The target was the antitoxin YezG from Eubacteriales, or possibly one domain of it.

Target sequence: MIDESKLTKYYSEIAGKLDEIIPVKWDKISMYAEEVGDVSSVSFYYYTDNCMELHHSGDISEEYNVDEEIFDSLTDELIAINKKLWLEFRNAGESTWCSLTFNLDCNWKFKAKFAYERDNEIGRLEREIRWAYDELGIVPEDEYERELLEEYLKEQGKSL

Starting minibinder, 63 residues: MNFFESILERALDAGDEKFREKLIKLYEEFQSAEESGDEQAGKYEFMFEKAARRFSRHIAKNQ

Co-folded model of the target and the binder:
């Protein structure tokens, strides 16, 4: 069984790192992290301007002229925190999750959700697109990415 | 054609040579890792995905 105080420590570290990575005031953050074999990945969306503007973590360097090397280093630190949290599950003999959803609001209240199954027939990008729609209602601006979402919804008997 | 190949073609068509060169290099690194059975092929795939997605968003904002 995992020590709750250890989990809280990692959640606080994740929240602090997200705050450090985002170079502007933010209203809320939604992080998607995957742990697949020896490969770790992370991306997040965040809202600014009273939740009027939506941003993706991958655009931070260009949007705010942040040094790419500095941004990549901070992202690697976030990945390392997520990996350590994943290792706590494994080391405790618990089931290990495939992905983590971490939602954080401007009052520093957070909610962590774990998924233990993953669609291995699609790539990480498509899994993120599905997650972003299911979690946040986000429709990609890119036509190719939107097509992937539309196919996903069609399989469920839905449409945009 | 998968998403990555589609983005690479769009980069070639867009004529942004700096972005194109970065995408091609990352794609070739991913392909090489995958062909050699590198355990870290997924890491190279993620690096390519990040660059490709940034390119897609960059084009959308500058049009």
């Amino acid at each position: 069984m995992i020590d709750e105080s250890k989990l809280t420590k990692y959640y606080s570290e994740i929240a602090g790192k997200l705050d450090e990575i985002i170079p502007v005031k933010w209203d809320k953050i939604s992080m998607y992290a995957e742990e697949v074999g020896d490969v770790s990945s992370v991306s997040f969306y965040y809202y600014t301007d009273n939740c009027m503007e939506l941003h993706h973590s991958g655009d931070i360097s260009e949007e705010y002229n942040v040094d790419e090397e500095i941004f990549d280093s901070l992202t690697d630190e976030l990945i390392a925190i997520n990996k350590k949290l994943w290792l706590e599950f494994r080391n405790a003999g618990e089931s290990t999750w495939c992905s983590l959803t971490f939602n954080l609001d401007c009052n520093w209240k957070f909610k962590a959700k774990f998924a233990y199954e993953r669609d291995n027939e699609i790539g990480r990008l498509e899994r993120e697109i599905r997650w972003a729609y299911d979690e946040l209602g986000i429709v990609p601006e890119d036509e190719y990415e939107r097509e992937l979402l539309e196919e996903y919804l069609k399989e469920q008997g839905k449409s945009l | 054609m998968n998403f990555f190949e589609s983005i690479l073609e769009r980069a070639l068509d867009a004529g942004d040579e700096k972005f194109r060169e970065k995408l091609i290099k990352l794609y070739e690194e991913f392909q090489s890792a995958e062909e050699s059975g590198d355990e870290q092929a997924g890491k190279y795939e993620f690096m390519f995905e990040k660059a490709a997605r940034r390119f897609s968003r960059h084009i959308a904002k500058n049009q």

The site combined acidic target residues, including D59, E62, E68, E128, D142 and E145, with a strand surface around V39, S41 and Y45 and a helical patch bearing R124, L125 and Y144. All structures and effects on binding were computed with a model rather than measured. Each trial was built on and compared with the incumbent, the best design up to that point.

Trial 1 made R53K in binder helix 3. The arginine had hydrogen-bonded to target Y45, rested against H56 and L125, and formed salt bridges with E128 and E145, despite lying near R124. The mutation was expected to reduce affinity. No reliable pose emerged; lysine kept the charge but probably lacked the reach and hydrogen-bonding geometry of arginine.

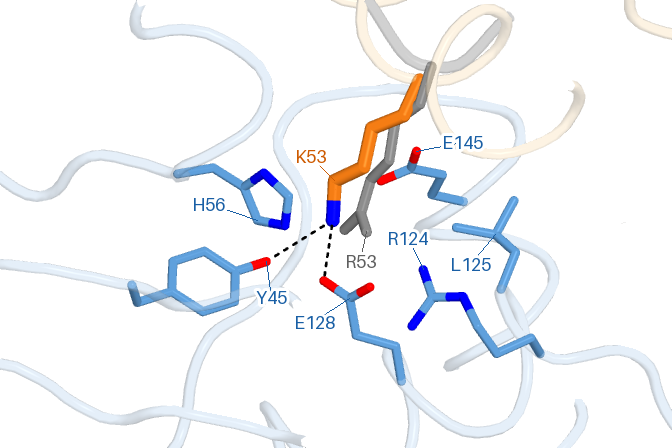
R53K is shown with target Y45, E128 and E145, the old side chain gray, the new orange and target residues blue. The close-ups each come from a single predicted structure, whose polar contacts are dashed; the text counts only contacts that most of the models share.

Trial 2, R57H, replaced a helix 3 arginine that lay against target H56 and paired with D59. Lower affinity was expected, and the binder's placement became uncertain. The shorter, mostly neutral histidine presumably could not sustain the salt bridge.

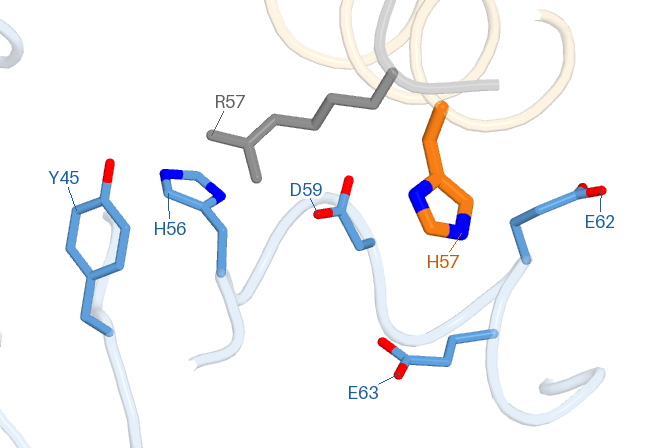
R57H is shown with target H56, D59 and E62.

Trial 3 combined K22V/Q40N/R54H. Binder K22 in helix 2 and R54 in helix 3 had formed salt bridges with target E68, while binder Q40 grazed target D38. The set was expected to reduce affinity and gave no dependable pose. Losing positive charge near E68 was a plausible cause, though no mutation was isolated.

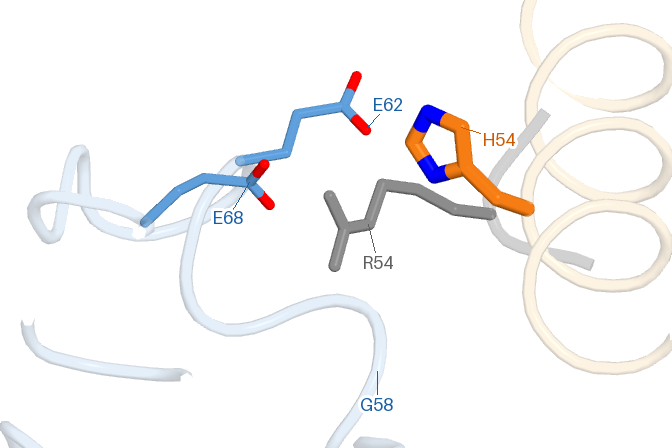
R54H is shown with target G58, E62 and E68.

Trial 4 made Q40L in helix 3, where the glutamine had only brushed target D38. Affinity was expected to fall, and the pose was unresolved. So marginal a contact did not explain the loss.

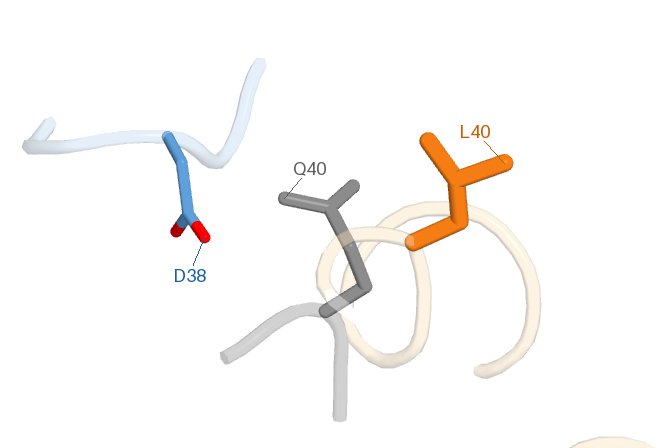
Q40L is shown with target D38.

Trial 5, F3N, changed a helix 1 residue that sat against target L125 and Y144, with a backbone hydrogen bond to the latter. The expected effect was reduced affinity. The binder could not be placed reliably, perhaps because a small polar amide covered this hydrophobic patch poorly.

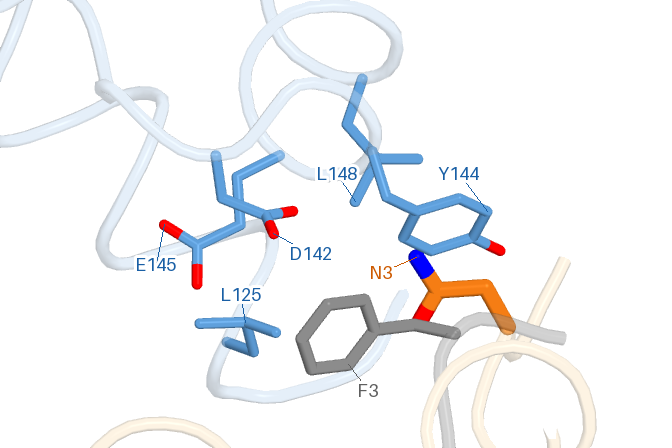
F3N is overlaid on the incumbent's pose beside target L125 and Y144.

Trial 6 introduced R10M/E49Q/R57L. Binder R10 in helix 1, and E49 and R57 in helix 3, had formed salt bridges with target D142, R124 and D59, respectively. Together the mutations were expected to reduce affinity. No clear pose remained, possibly because neutral side chains could not keep those pairings.

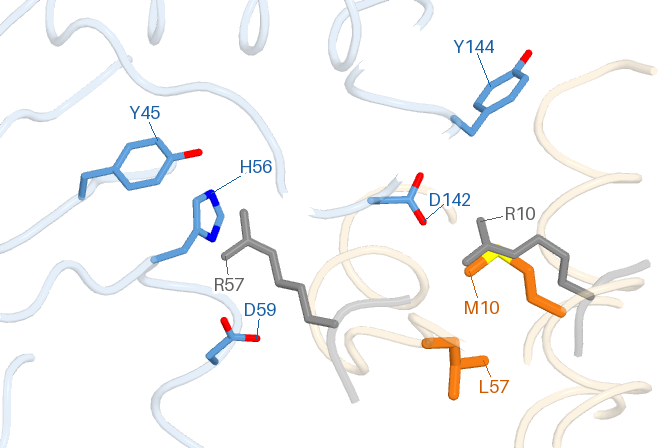
R57L and R10M are overlaid on the incumbent's pose near target D59 and D142.

Trial 7 made R53M, at the arginine linking target Y45, E128 and E145. Affinity was expected to drop, with no trustworthy pose. Taken with the lysine result, this suggested that neither chain length nor charge alone could replace the guanidinium group.

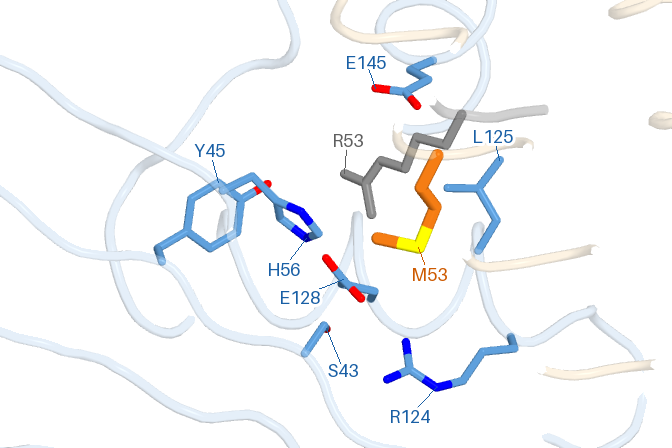
R53M is shown with target Y45, E128 and E145.

Trial 8, N2D, altered a binder loop residue in glancing contact with target Y144. Expected affinity was essentially unchanged, and the mutation was not kept. The aspartate remained just as peripheral, which probably made its charge unimportant.

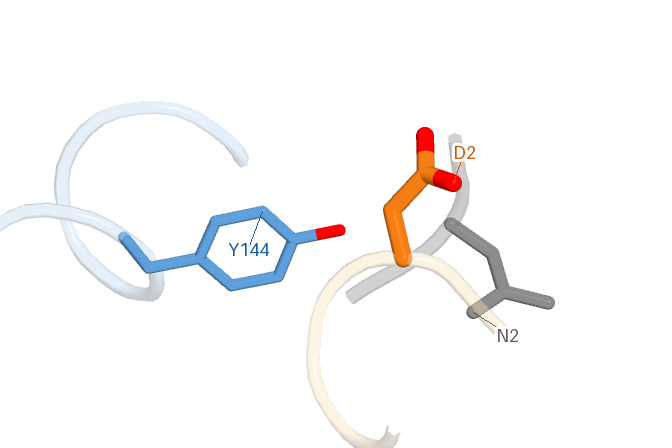
N2D is shown with target Y144.

Trial 9 made F46M in helix 3, where the ring had leaned on target S41 and R124. Little change in affinity was expected, so the incumbent stayed. Methionine met target S41, V42 and I79 in a shifted pose. Gains, including a salt bridge from binder K43 to target D76, apparently offset losses such as that between binder K22 and target E68.

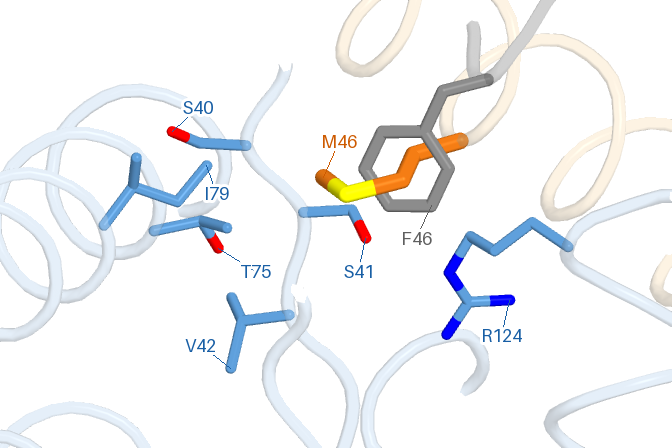
F46M is shown with target S41, V42, I79 and R124.

Trial 10, S56T, changed a helix 3 serine hydrogen-bonded to target D142. It was expected to leave affinity about the same and was not retained. Threonine only skimmed D142, suggesting that the hydrogen bond had contributed little.

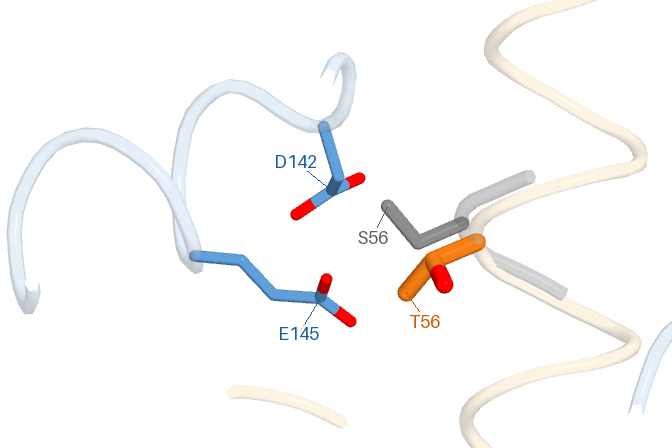
S56T is shown with target D142 and E145.

Trial 11 made R57V, removing the arginine beside target H56 and D59. Expected affinity held roughly level, and the incumbent stood. Valine nestled against target D59 and E62, while binder R53 traded its salt bridges with target E128 and E145 for a pairing with D59. That rearrangement may have compensated for the missing charge.

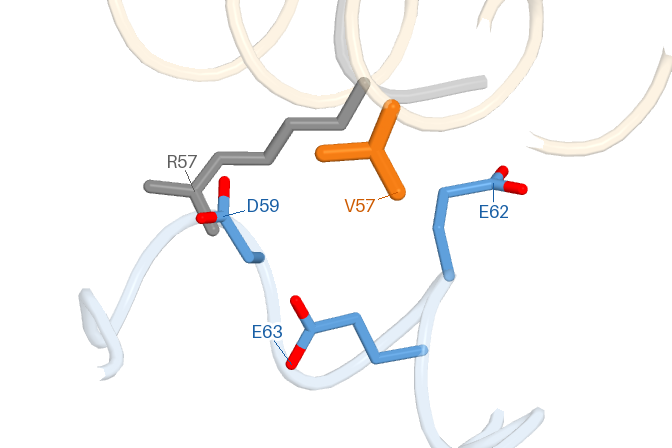
R57V is shown with target D59 and E62, the old binder overlaid on the new pose.

Trial 12, G42E, added a side chain where a helix 3 glycine had lightly touched target V39. This was expected to reduce affinity and left the pose in doubt. Glutamate may have been too bulky or too polar for that spot.

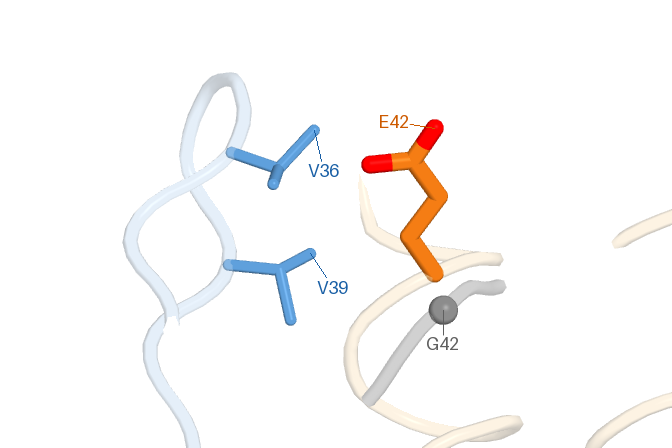
G42E is shown with target V36 and V39.

Trial 13 tested R57L alone, at the arginine contacting target H56 and D59. A reduction in affinity was expected, and no credible pose was found. Loss of charge could not be the whole reason, since valine had been tolerated; leucine's shape perhaps prevented a similar rearrangement.

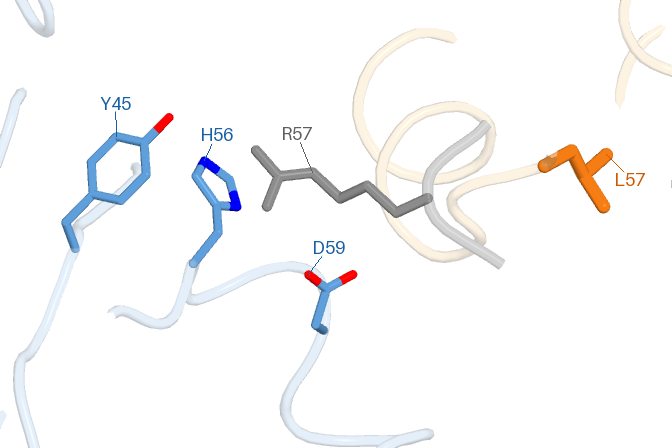
R57L is overlaid on the incumbent's pose beside target H56 and D59.

Trial 14 combined F46S/R53K/R57V. The old side chains had engaged the target at S41 and R124, around Y45 and E145, and at H56 and D59, respectively. The combination was expected to reduce affinity and had no settled pose. R53K had been unfavorable alone and may have sufficed, so the effect of F46S remained unknown.

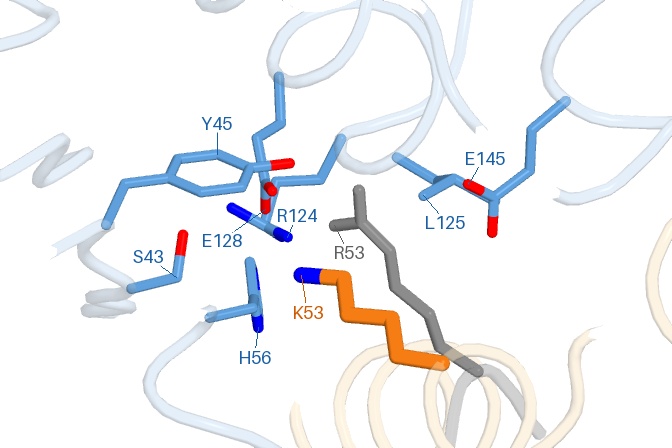
R53K is overlaid on the incumbent's pose near target Y45, E128 and E145.

Trial 15 introduced F3M/E49F/S56N. Binder F3 had rested on target L125 and Y144. Binder E49 had paired with target R124 and touched L125, close to the like-charged E128, and binder S56 had hydrogen-bonded to target D142. The set was expected to enhance affinity greatly, and it replaced the starting design as the incumbent.

The methionine now lay against target E126 and L148, the phenylalanine covered L125, and the asparagine contacted D142 and hydrogen-bonded to E145. Binder I7 and R10 also settled against target Y144, while binder K22 and H58 lost their links to target E68 and E62. Replacing an acid near E128 with a nonpolar ring plausibly relieved repulsion and buried L125 better, but no single mutation could be credited.

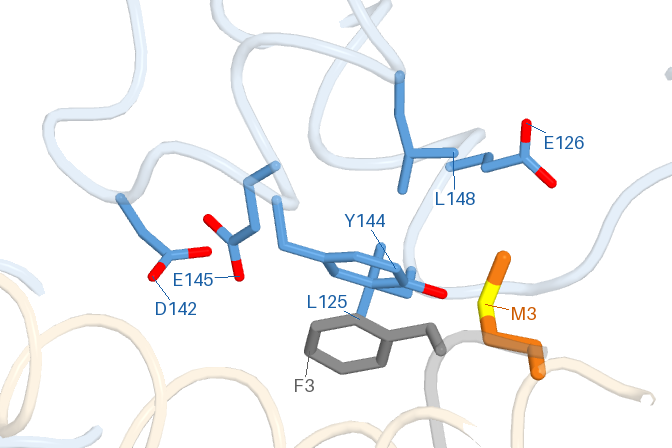
F3M is shown with target L125, E126, Y144 and L148.

Trial 16 made R57L in this background, where the arginine had a hydrogen bond to target H56 as well as its salt bridge with D59. Affinity was expected to fall sharply, and the binder had no reliable placement. Leucine could supply neither polar interaction, and the improvements elsewhere apparently did not compensate.

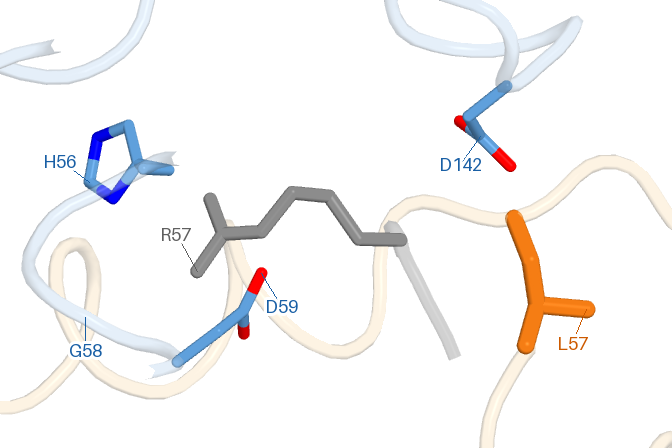
R57L is overlaid on the incumbent's pose near target H56, G58 and D59.

Trial 17 made K61R near the end of helix 3. The lysine had paired with target D59 in the starting design but held no persistent contact in the incumbent. The mutation was expected to enhance affinity and was carried forward. Arginine formed salt bridges with target D59 and E141, probably because its longer reach and broader charged group could span these acids.

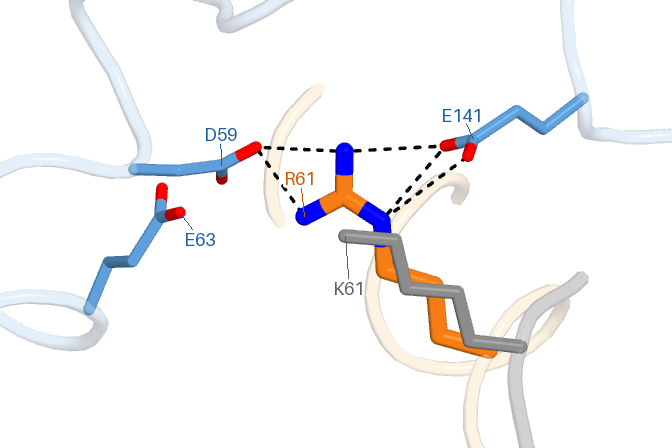
K61R is shown with target D59, E63 and E141.

Trial 18, F46I, replaced the ring lying against target S41 and R124. Enhanced affinity was expected, and this variant became the incumbent. Isoleucine fitted against target V39 and R124, and binder K50 gained a hydrogen bond to the backbone of target V42. The compact, branched side chain may have suited the strand surface better than phenylalanine or the flexible methionine, although methionine had been tested in an earlier background.

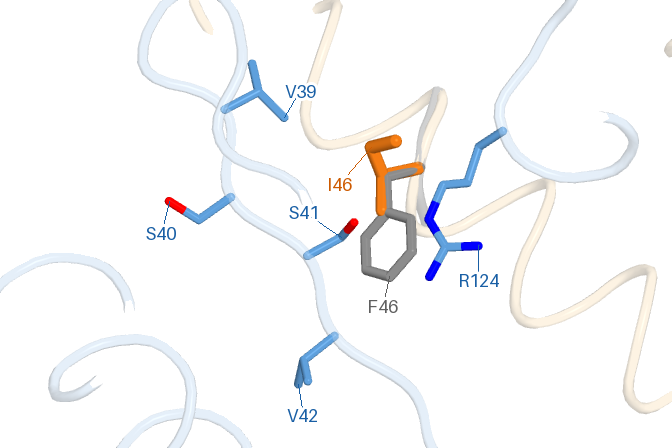
F46I is shown with target V39, S41, V42 and R124.

Trial 19 combined A52L/R54N/A60P in helix 3. Binder A52 had grazed target L125, binder R54 had paired with target E62 and E68, and binder A60 had sat against target E141 and D142. A large reduction in affinity was expected, with no convincing pose. Proline may have distorted the helix, asparagine given up the salt bridges, or leucine crowded the interface; their effects were not separated.

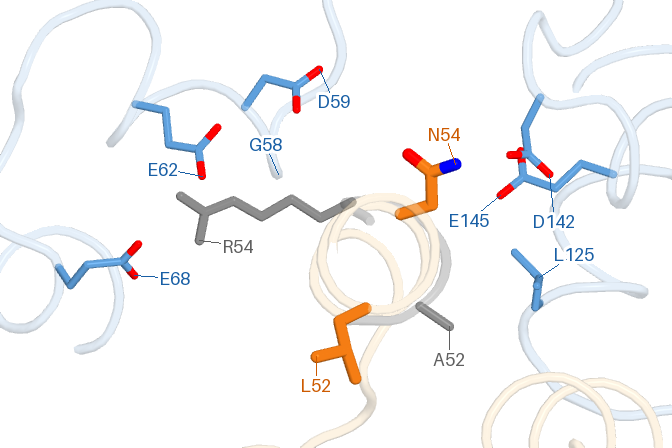
R54N and A52L are shown with target E62, E68 and L125.

The best design was that of trial 18, carrying F3M/F46I/E49F/S56N/K61R, with expected affinity far above that of the start.

Final sequence: MNMFESILERALDAGDEKFREKLIKLYEEFQSAEESGDEQAGKYEIMFFKAARRFNRHIARNQ

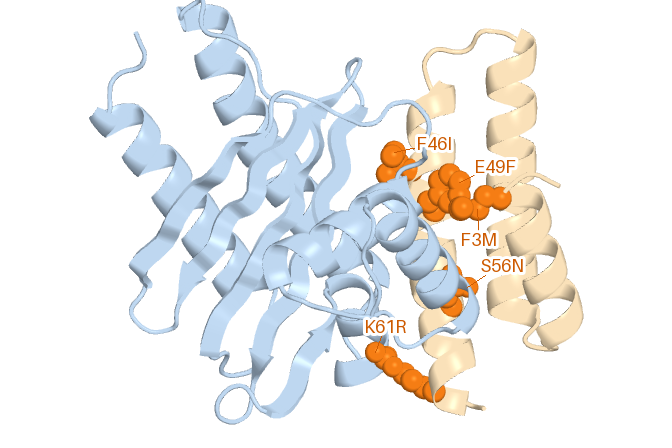
The final complex is shown with the target pale blue, the binder pale orange and side chains differing from the start as orange spheres.

Overall, the predictions favored a binder whose helix 3 presented arginines to the target's acids: R53 to E128 and E145, R54 to E62 and E68, R57 to D59, and R61 to D59 and E141. Arginine was preferred to lysine at binder positions 53 and 61. Alongside these, the favored design placed branched, nonpolar I46 against target V39 and R124. It also had hydrophobic M3 and F49 around target L125 and a hydrogen-bonding N56 at target E145, choices supported only as a group.

The predictions argued against asparagine at binder position 3, leucine at 40, glutamate at 42, lysine or methionine at 53, and histidine or leucine at 57, where valine was merely tolerated. Removing binder R10 or R54, or putting proline into helix 3, also looked unfavorable, though each was tested only alongside other mutations.